Scientist: What surface of the target, RNA 2',3'-cyclic phosphodiesterase, does this 66-residue minibinder cover?

The target is: MPRLFTGLEIPEAVAAHLTTLRGGLSGARWIDPENYHVTLRFIGDVENGTAAEVHEALRRVRRGPFTLQLTGLDAFGGRKPHSIHASVQPSPALHALQAEHERLMQMIGLPPEGRRYSPHVMIARLRGVSAGSVAGYLEGRGGFMSMPFEVTQFVLFSARASTGGGPYVVEEEYPLEGG

The starting binder is: ELSLKEEMLLFLADAEASYKAGGGSNSEKLEFLQDLKEDIEEADDDDDVKKLDPDIMMYIMNEFMQ

Co-folded model of the target and the binder:
């Protein structure tokens, strides 16, 4: 069964900038730069027929390109942090695209996501790292800000081969040419 | 109706059960899973800090649920 999600690729220059954040935190499992992404909609395991319906729904999206910028670093998890990420500067266009993906997936019969959308780029999964160590890591890097970048397409990814942050396979690309 | 905390704990419990039923015993994976469970159990309410990130959910599905 395909294991799917929709998302945005990170341009090579921005990915290179993110790699400068690697290191300095024992127990971090740093994500390979080719697997950096912004998730739009988690889909999960679906039958091939449903995967075809996902593709047909997504190809009907008619939205223009928009600009994003990564700003700030943070962690998910409380006393036992489990990941480090770069945050995405608020973007009405990004949230509108995500909301359309949510609506389209529900229309083909997928269950609602049920989470508030919080766009980010995961850069590390954490193993046995204390909240204090994470706070120390973040303190030195709180000023992170990427160059702005243009989003000109979204992608249907397959996660079936992933071993904790990749590899993700591009199944389909959907240009943002309309508006 | 289950709270988000209850849903996430159920997902992790199902993943652990599936992994062990398949003969899984990798201590690093089980420690990571336990750390996630403890973080969620210690939360007092449902907020975005308690949600499993989709990338973490995909990791759990790939490594524990076959």
């Amino acid at each position: 069964m395909p294991r799917l999600f929709t998302g945005l690729e990170i341009p090579e220059a921005v990915a290179a900038h993110l790699t400068t954040l690697r290191g300095g935190l024992s127990g971090a499992r740093w994500i390979d730069p080719e697997n950096y992404h912004v998730t739009l909609r988690f889909i999960g395991d679906v039958e091939n027929g449903t995967a075809a319906e996902v593709h047909e729904a997504l190809r009907r999206v008619r939205r223009g390109p928009f600009t994003l910028q990564l700003t700030g670093l943070d962690a998910f998890g409380g006393r036992k942090p489990h990941s480090i990420h770069a945050s995405v500067q608020p973007s009405p266009a990004l949230h509108a695209l995500q909301a359309e993906h949510e609506r389209l997936m529900q229309m083909i019969g997928l269950p609602p996501e049920g989470r508030r959308y919080s766009p980010h780029v995961m850069i590390a999964r954490l193993r046995g790292v204390s909240a204090g160590s994470v706070a120390g890591y973040l303190e030195g890097r709180g000023g992170f800000m990427s160059m702005p970048f243009e989003v000109t397409q979204f992608v249907l990814f397959s996660a079936r081969a992933s071993t904790g942050g990749g590899p993700y396979v591009v199944e389909e690309e959907y240009p943002l040419e309309g508006g | 109706e289950l709270s988000l905390k209850e849903e996430m704990l159920l997902f992790l419990a199902d993943a652990e059960a599936s992994y062990k039923a398949g003969g899984g015993s990798n201590s690093e994976k089980l420690e990571f899973l336990q750390d996630l469970k403890e973080d969620i159990e210690e939360a007092d309410d449902d907020d975005d800090v308690k949600k499993l990130d989709p990338d973490i959910m995909m990791y759990i599905m790939n490594e524990f649920m076959q």

Colleague: Its second and third helices and the loop between them cover a patch containing the target's Phe42, Phe76 and His82, along with positively charged Lys80, Arg115 and Arg125. The structures, and the effect of each swap, are inferred from computer predictions rather than measured. Each step is compared with the template, the best design so far.

Scientist: Would N62E hurt the binder's grip?

Colleague: No, it should improve it greatly, and it becomes the template. In helix 3, Asn62 hydrogen-bonds to the target's Arg3, Ala159 and Ser162. Glu62 forms a salt bridge with Arg125 and hydrogen-bonds to Ser162, Tyr168 and the Gly165 backbone, suggesting that a longer, acidic side chain suits this site.

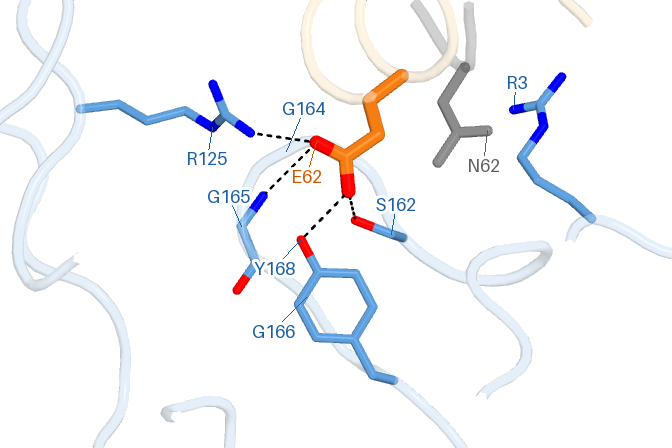
N62E, with the old side chain gray, the new one orange, and target residues including Arg125, Ser162 and Tyr168 blue. Throughout, dashed lines are the polar contacts of just the one model drawn; some don't hold up in repeat predictions, and the text doesn't count them.

Scientist: Does E63R improve binding, or is it a liability?

Colleague: It's a predicted liability, so Glu63 stays. This helix 3 glutamate pairs with the target's Arg29. Arginine reaches the Thr163 backbone but probably suffers from putting a positive charge beside Arg29.

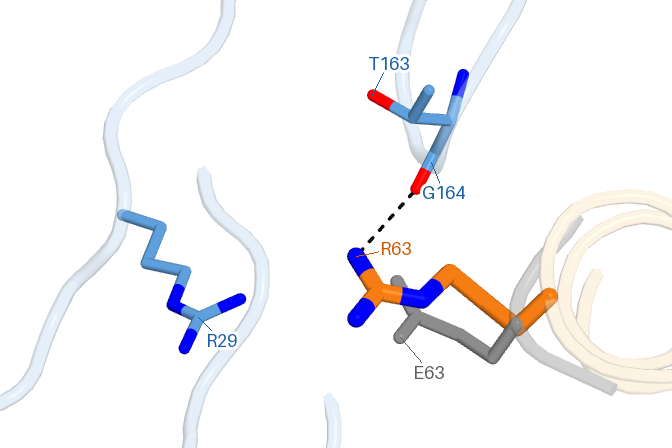
E63R beside the target's Arg29 and Thr163.

Scientist: Should F32W+K50D be considered a gain-of-binding variant?

Colleague: Yes, a gain is predicted, and both swaps carry forward. Trp32 in helix 2 rests against the target's His82, as phenylalanine does. In the binder's loop, Asp50 keeps contact with Arg115 and adds a hydrogen bond to the Arg116 backbone. An acid may suit those target arginines better, but neither swap is tested alone.

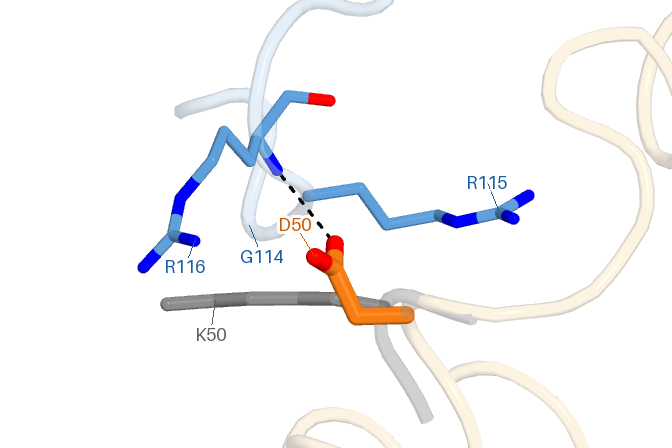
K50D beside the target's Arg115 and Arg116.

Scientist: Is E62D likely to harm binding?

Colleague: Yes, a large loss is predicted, so Glu62 stays. Aspartate pairs with the target's Arg3 and still bonds to Ser162, but loses Arg125, Gly165 and Tyr168. Since the charge is unchanged, reach seems to matter.

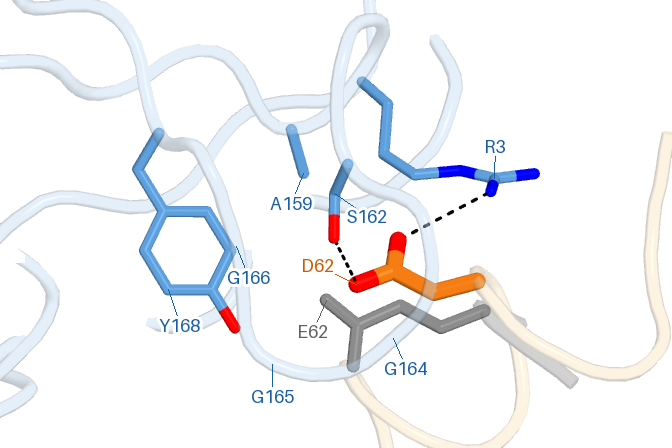
E62D among the target's Arg3, Ser162 and Tyr168.

Scientist: True or false: relative to the template, D39S+K51F would favor binding.

Colleague: False; predicted binding falls sharply, and neither is kept. Ser39 in helix 2 gives up aspartate's salt bridge to the target's Lys80. Loop residue 51, previously just grazing the target's Gly77, now lies against it and bonds to His82 through its backbone. The binder's Asp50 and Asp53 also lose hydrogen bonds, so the cost may be spread out.

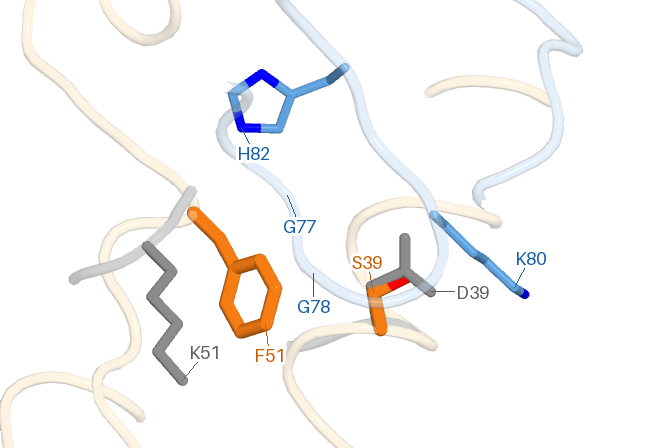
D39S+K51F near the target's Gly77, Lys80 and His82, with the old binder overlaid on the new pose.

Scientist: Would K51F+D53S+M57R hurt the grip?

Colleague: Yes, it should weaken, so the template stands. Phe51 meets the target's Gly77 and Gly78, but loop residue 53 loses its hydrogen bonds to Ser83 and Arg115. In helix 3, Arg57 retains methionine's contact with the target's Phe42 and pairs with Glu113, though close to positive Arg115. No single swap can be blamed.

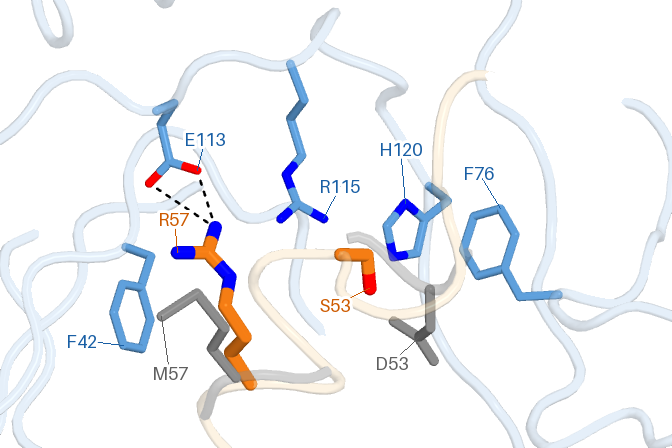
D53S+M57R near the target's Phe76, Glu113 and Arg115, with the old binder overlaid on the new pose.

Scientist: Is V49L+I56M+Y59I an improvement or a liability?

Colleague: A predicted improvement, and the new template. Loop residue 49 goes from brushing the target's Arg115 to bonding with it through its backbone. In helix 3, residue 56 shifts from the target's His82 to Arg115, while Ile59 stays against Arg125, which gains a salt bridge to the binder's Glu63. The credit belongs to the set.

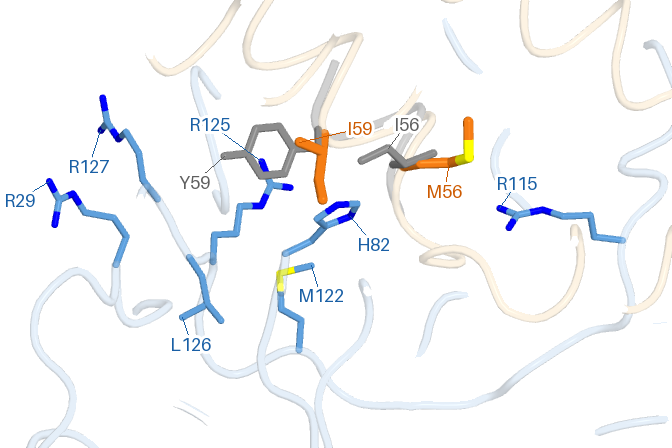
I56M+Y59I among the target's His82, Arg115 and Arg125.

Scientist: Does L52Y count as a gain of binding?

Colleague: No, it loses predicted binding, so Leu52 stays in the loop. Tyrosine contacts the target's Gly77, Gly78 and His82, but binder residues 49 and 52 lose their backbone hydrogen bonds to Arg115, which may be worth more.

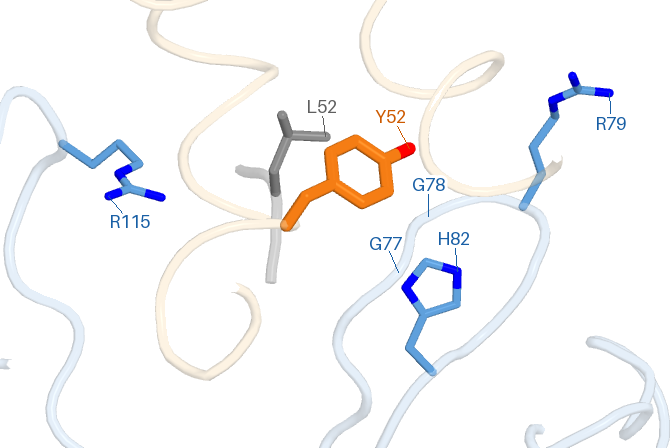
L52Y with the target's Gly77, His82 and Arg115.

Scientist: Is D53S alone likely to be harmful?

Colleague: No, it's predicted to be neutral, and Asp53 stays. Serine exchanges the target's Phe76 for His82 and loses the Ser83 bond, but keeps the backbone bond to Arg115, which doesn't require an acid.

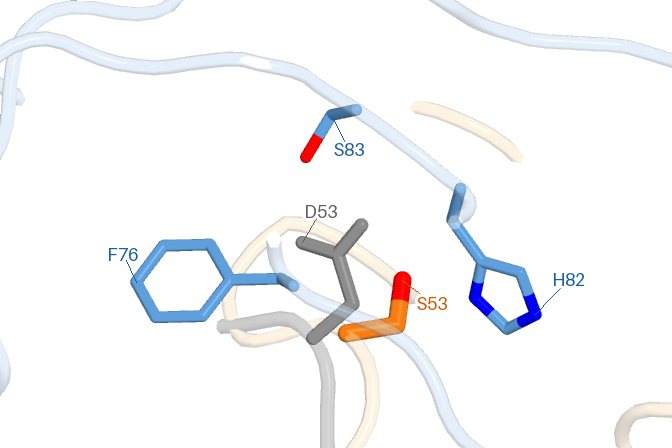
D53S near the target's Phe76, His82 and Ser83.

Scientist: True or false: K51F alone would favor binding.

Colleague: True, as modelled, and it joins the template. Lys51 has no lasting contact, whereas phenylalanine nestles against the target's Phe76, Gly77 and His82, a plausible home for an aromatic ring. Both earlier losses involving it have other swaps and a different template.

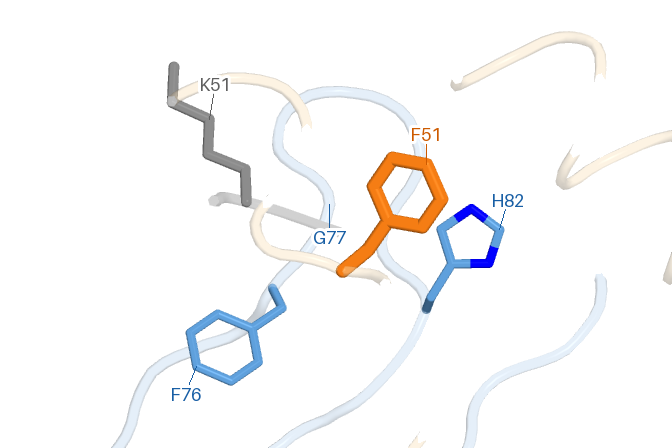
K51F by the target's Phe76, Gly77 and His82, with the old binder overlaid on the new pose.

Scientist: Would D39L loosen the grip?

Colleague: Yes, weaker binding is expected, so Asp39 stays. It now pairs with the target's Lys80 and hydrogen-bonds to His82. Leucine touches Gly77 and Lys80 but can make neither polar interaction.

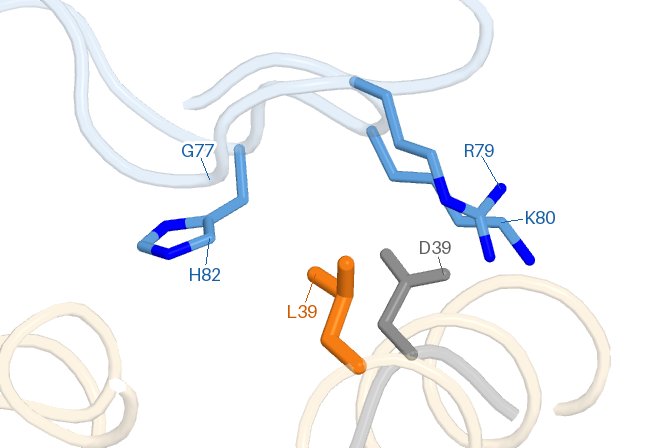
D39L near the target's Gly77, Lys80 and His82.

Scientist: Does Q66P help or hinder?

Colleague: Neither; the prediction is neutral, and Gln66 stays. Proline removes this terminal residue's backbone bond to the target's Arg160, apparently a dispensable one.

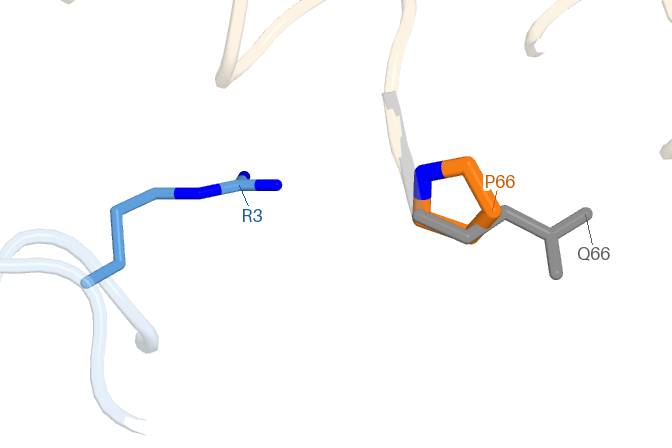
Q66P near the target's Arg3.

Scientist: Should D39S+D44E+P54G be considered a gain?

Colleague: No, predicted binding is about level, so none is kept. Ser39 loses the target's Lys80 but still bonds to His82. Loop residue 44 gains contact with the target's Arg79, while residue 54, starting helix 3, lets go of Arg115. These effects may offset one another.

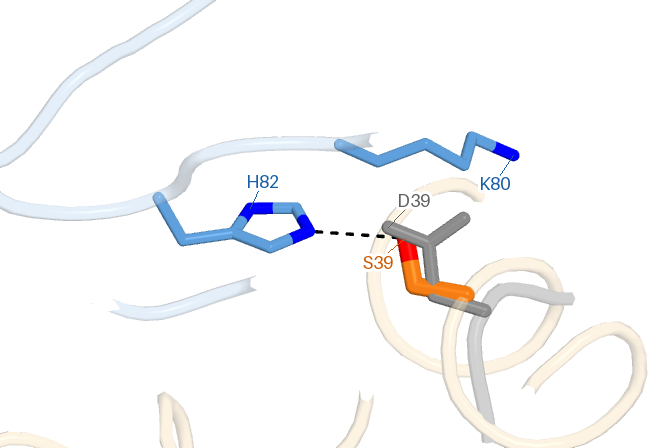
D39S beside the target's Lys80 and His82.

Scientist: Is E28Y+D50F+Q66Y likely to do harm?

Colleague: Yes, harm is predicted, and the template stands. Tyr28 in helix 2 engages the target's Arg127 more closely than glutamate. Phe50 touches the target's Phe76 and Arg116 but forfeits aspartate's bond to the Gly77 backbone, and Tyr66 loses the Arg160 bond. Their separate effects are unresolved.

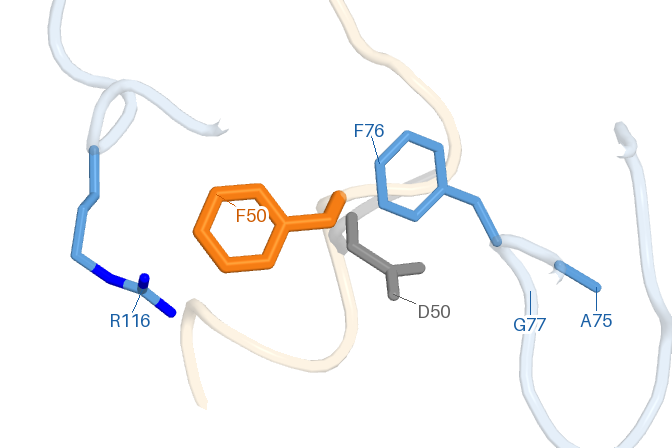
D50F among the target's Phe76, Gly77 and Arg116.

Scientist: True or false: M57R alone would favor binding.

Colleague: False; predicted binding is essentially unaffected, and Met57 stays. Both side chains lie against the target's Phe42. Arginine's salt bridge to Glu113 may compensate for lost packing against Arg115.

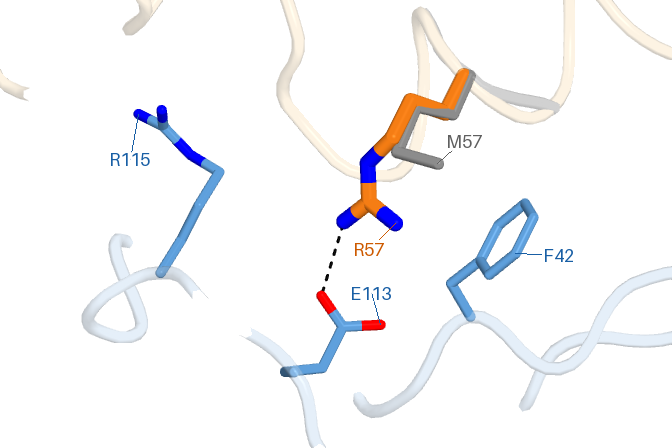
M57R with the target's Phe42, Glu113 and Arg115.

Scientist: Would D45T hurt the grip?

Colleague: No, binding is expected to hold steady. Neither residue at this binder loop position keeps contact with the target, and the swap isn't retained.

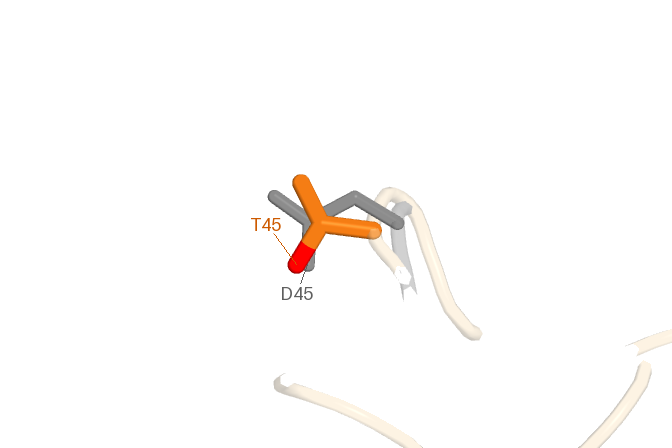
D45T, with no target residue close enough to draw.

Scientist: Is D39S+D53S an asset or a liability?

Colleague: Neither, by prediction, so both aspartates stay. Contacts from these positions to the target's Lys80 and His120 disappear, but Ser39 still bonds to His82, and Ser53's backbone to Arg115. The binder's Glu38 picks up Lys80, perhaps compensating.

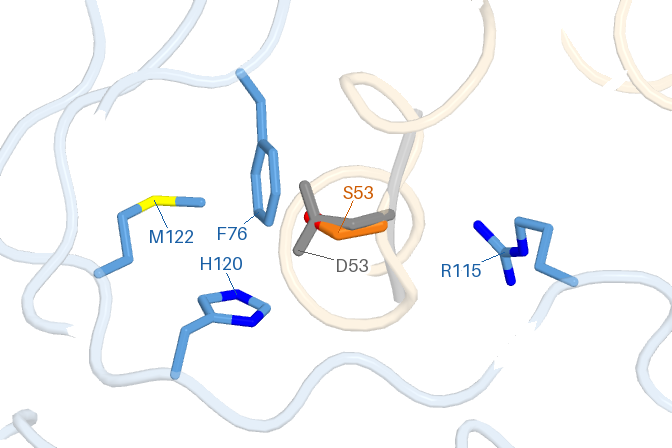
D53S among the target's Phe76, Arg115 and His120.

Scientist: Is M8Y a gain-of-binding variant?

Colleague: No, it's computed to be neutral, and Met8 stays. Either side chain reaches from helix 1 to lean on the target's Arg115, so the ring seems to add little.

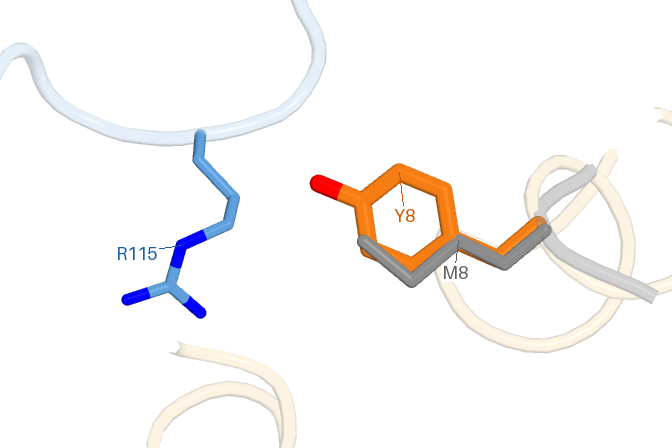
M8Y beside the target's Arg115.

Scientist: Which design comes out best overall?

Colleague: The one carrying F32W+V49L+K50D+K51F+I56M+Y59I+N62E. It has a confidently modelled interface and is predicted to bind far better than the start.

Its sequence is: ELSLKEEMLLFLADAEASYKAGGGSNSEKLEWLQDLKEDIEEADDDDDLDFLDPDMMMIIMEEFMQ

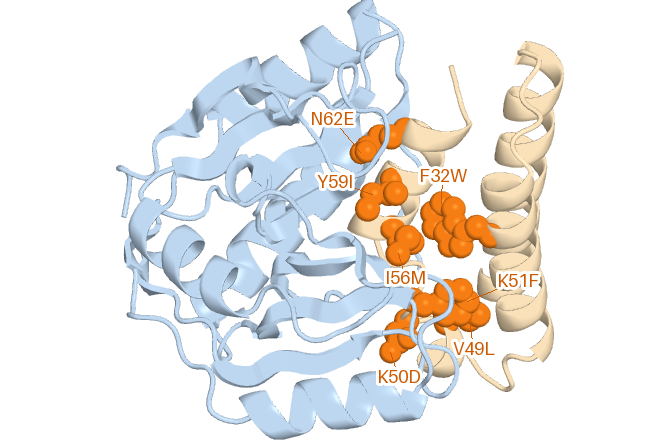
The final complex, with the target pale blue, the binder pale orange, and side chains that differ from the start as orange spheres.

Scientist: So what does this target want from a binder?

Colleague: The predictions most clearly favor glutamate at binder position 62, long enough to reach the target's Gly165 and Tyr168. They also favor an acid at 63 facing Arg29, phenylalanine at 51 against Phe76 and His82, and a hydrogen-bonding residue at 39 for His82. The binder's Trp32, Asp50, Leu49, Met56 and Ile59 are supported only in groups. Its Asp55 bonds to the target's His37, Thr39 and His120, and its Met58 and Met61 cover Phe42, though no swap tests those three positions.

Binder positions 8, 45, 53, 57 and 66 each tolerate a single swap without benefit. The predictions argue against shortening residue 62, reversing the charge at 63, placing leucine at 39, or putting tyrosine at 52 at the expense of the loop's backbone bonds to the target's Arg115.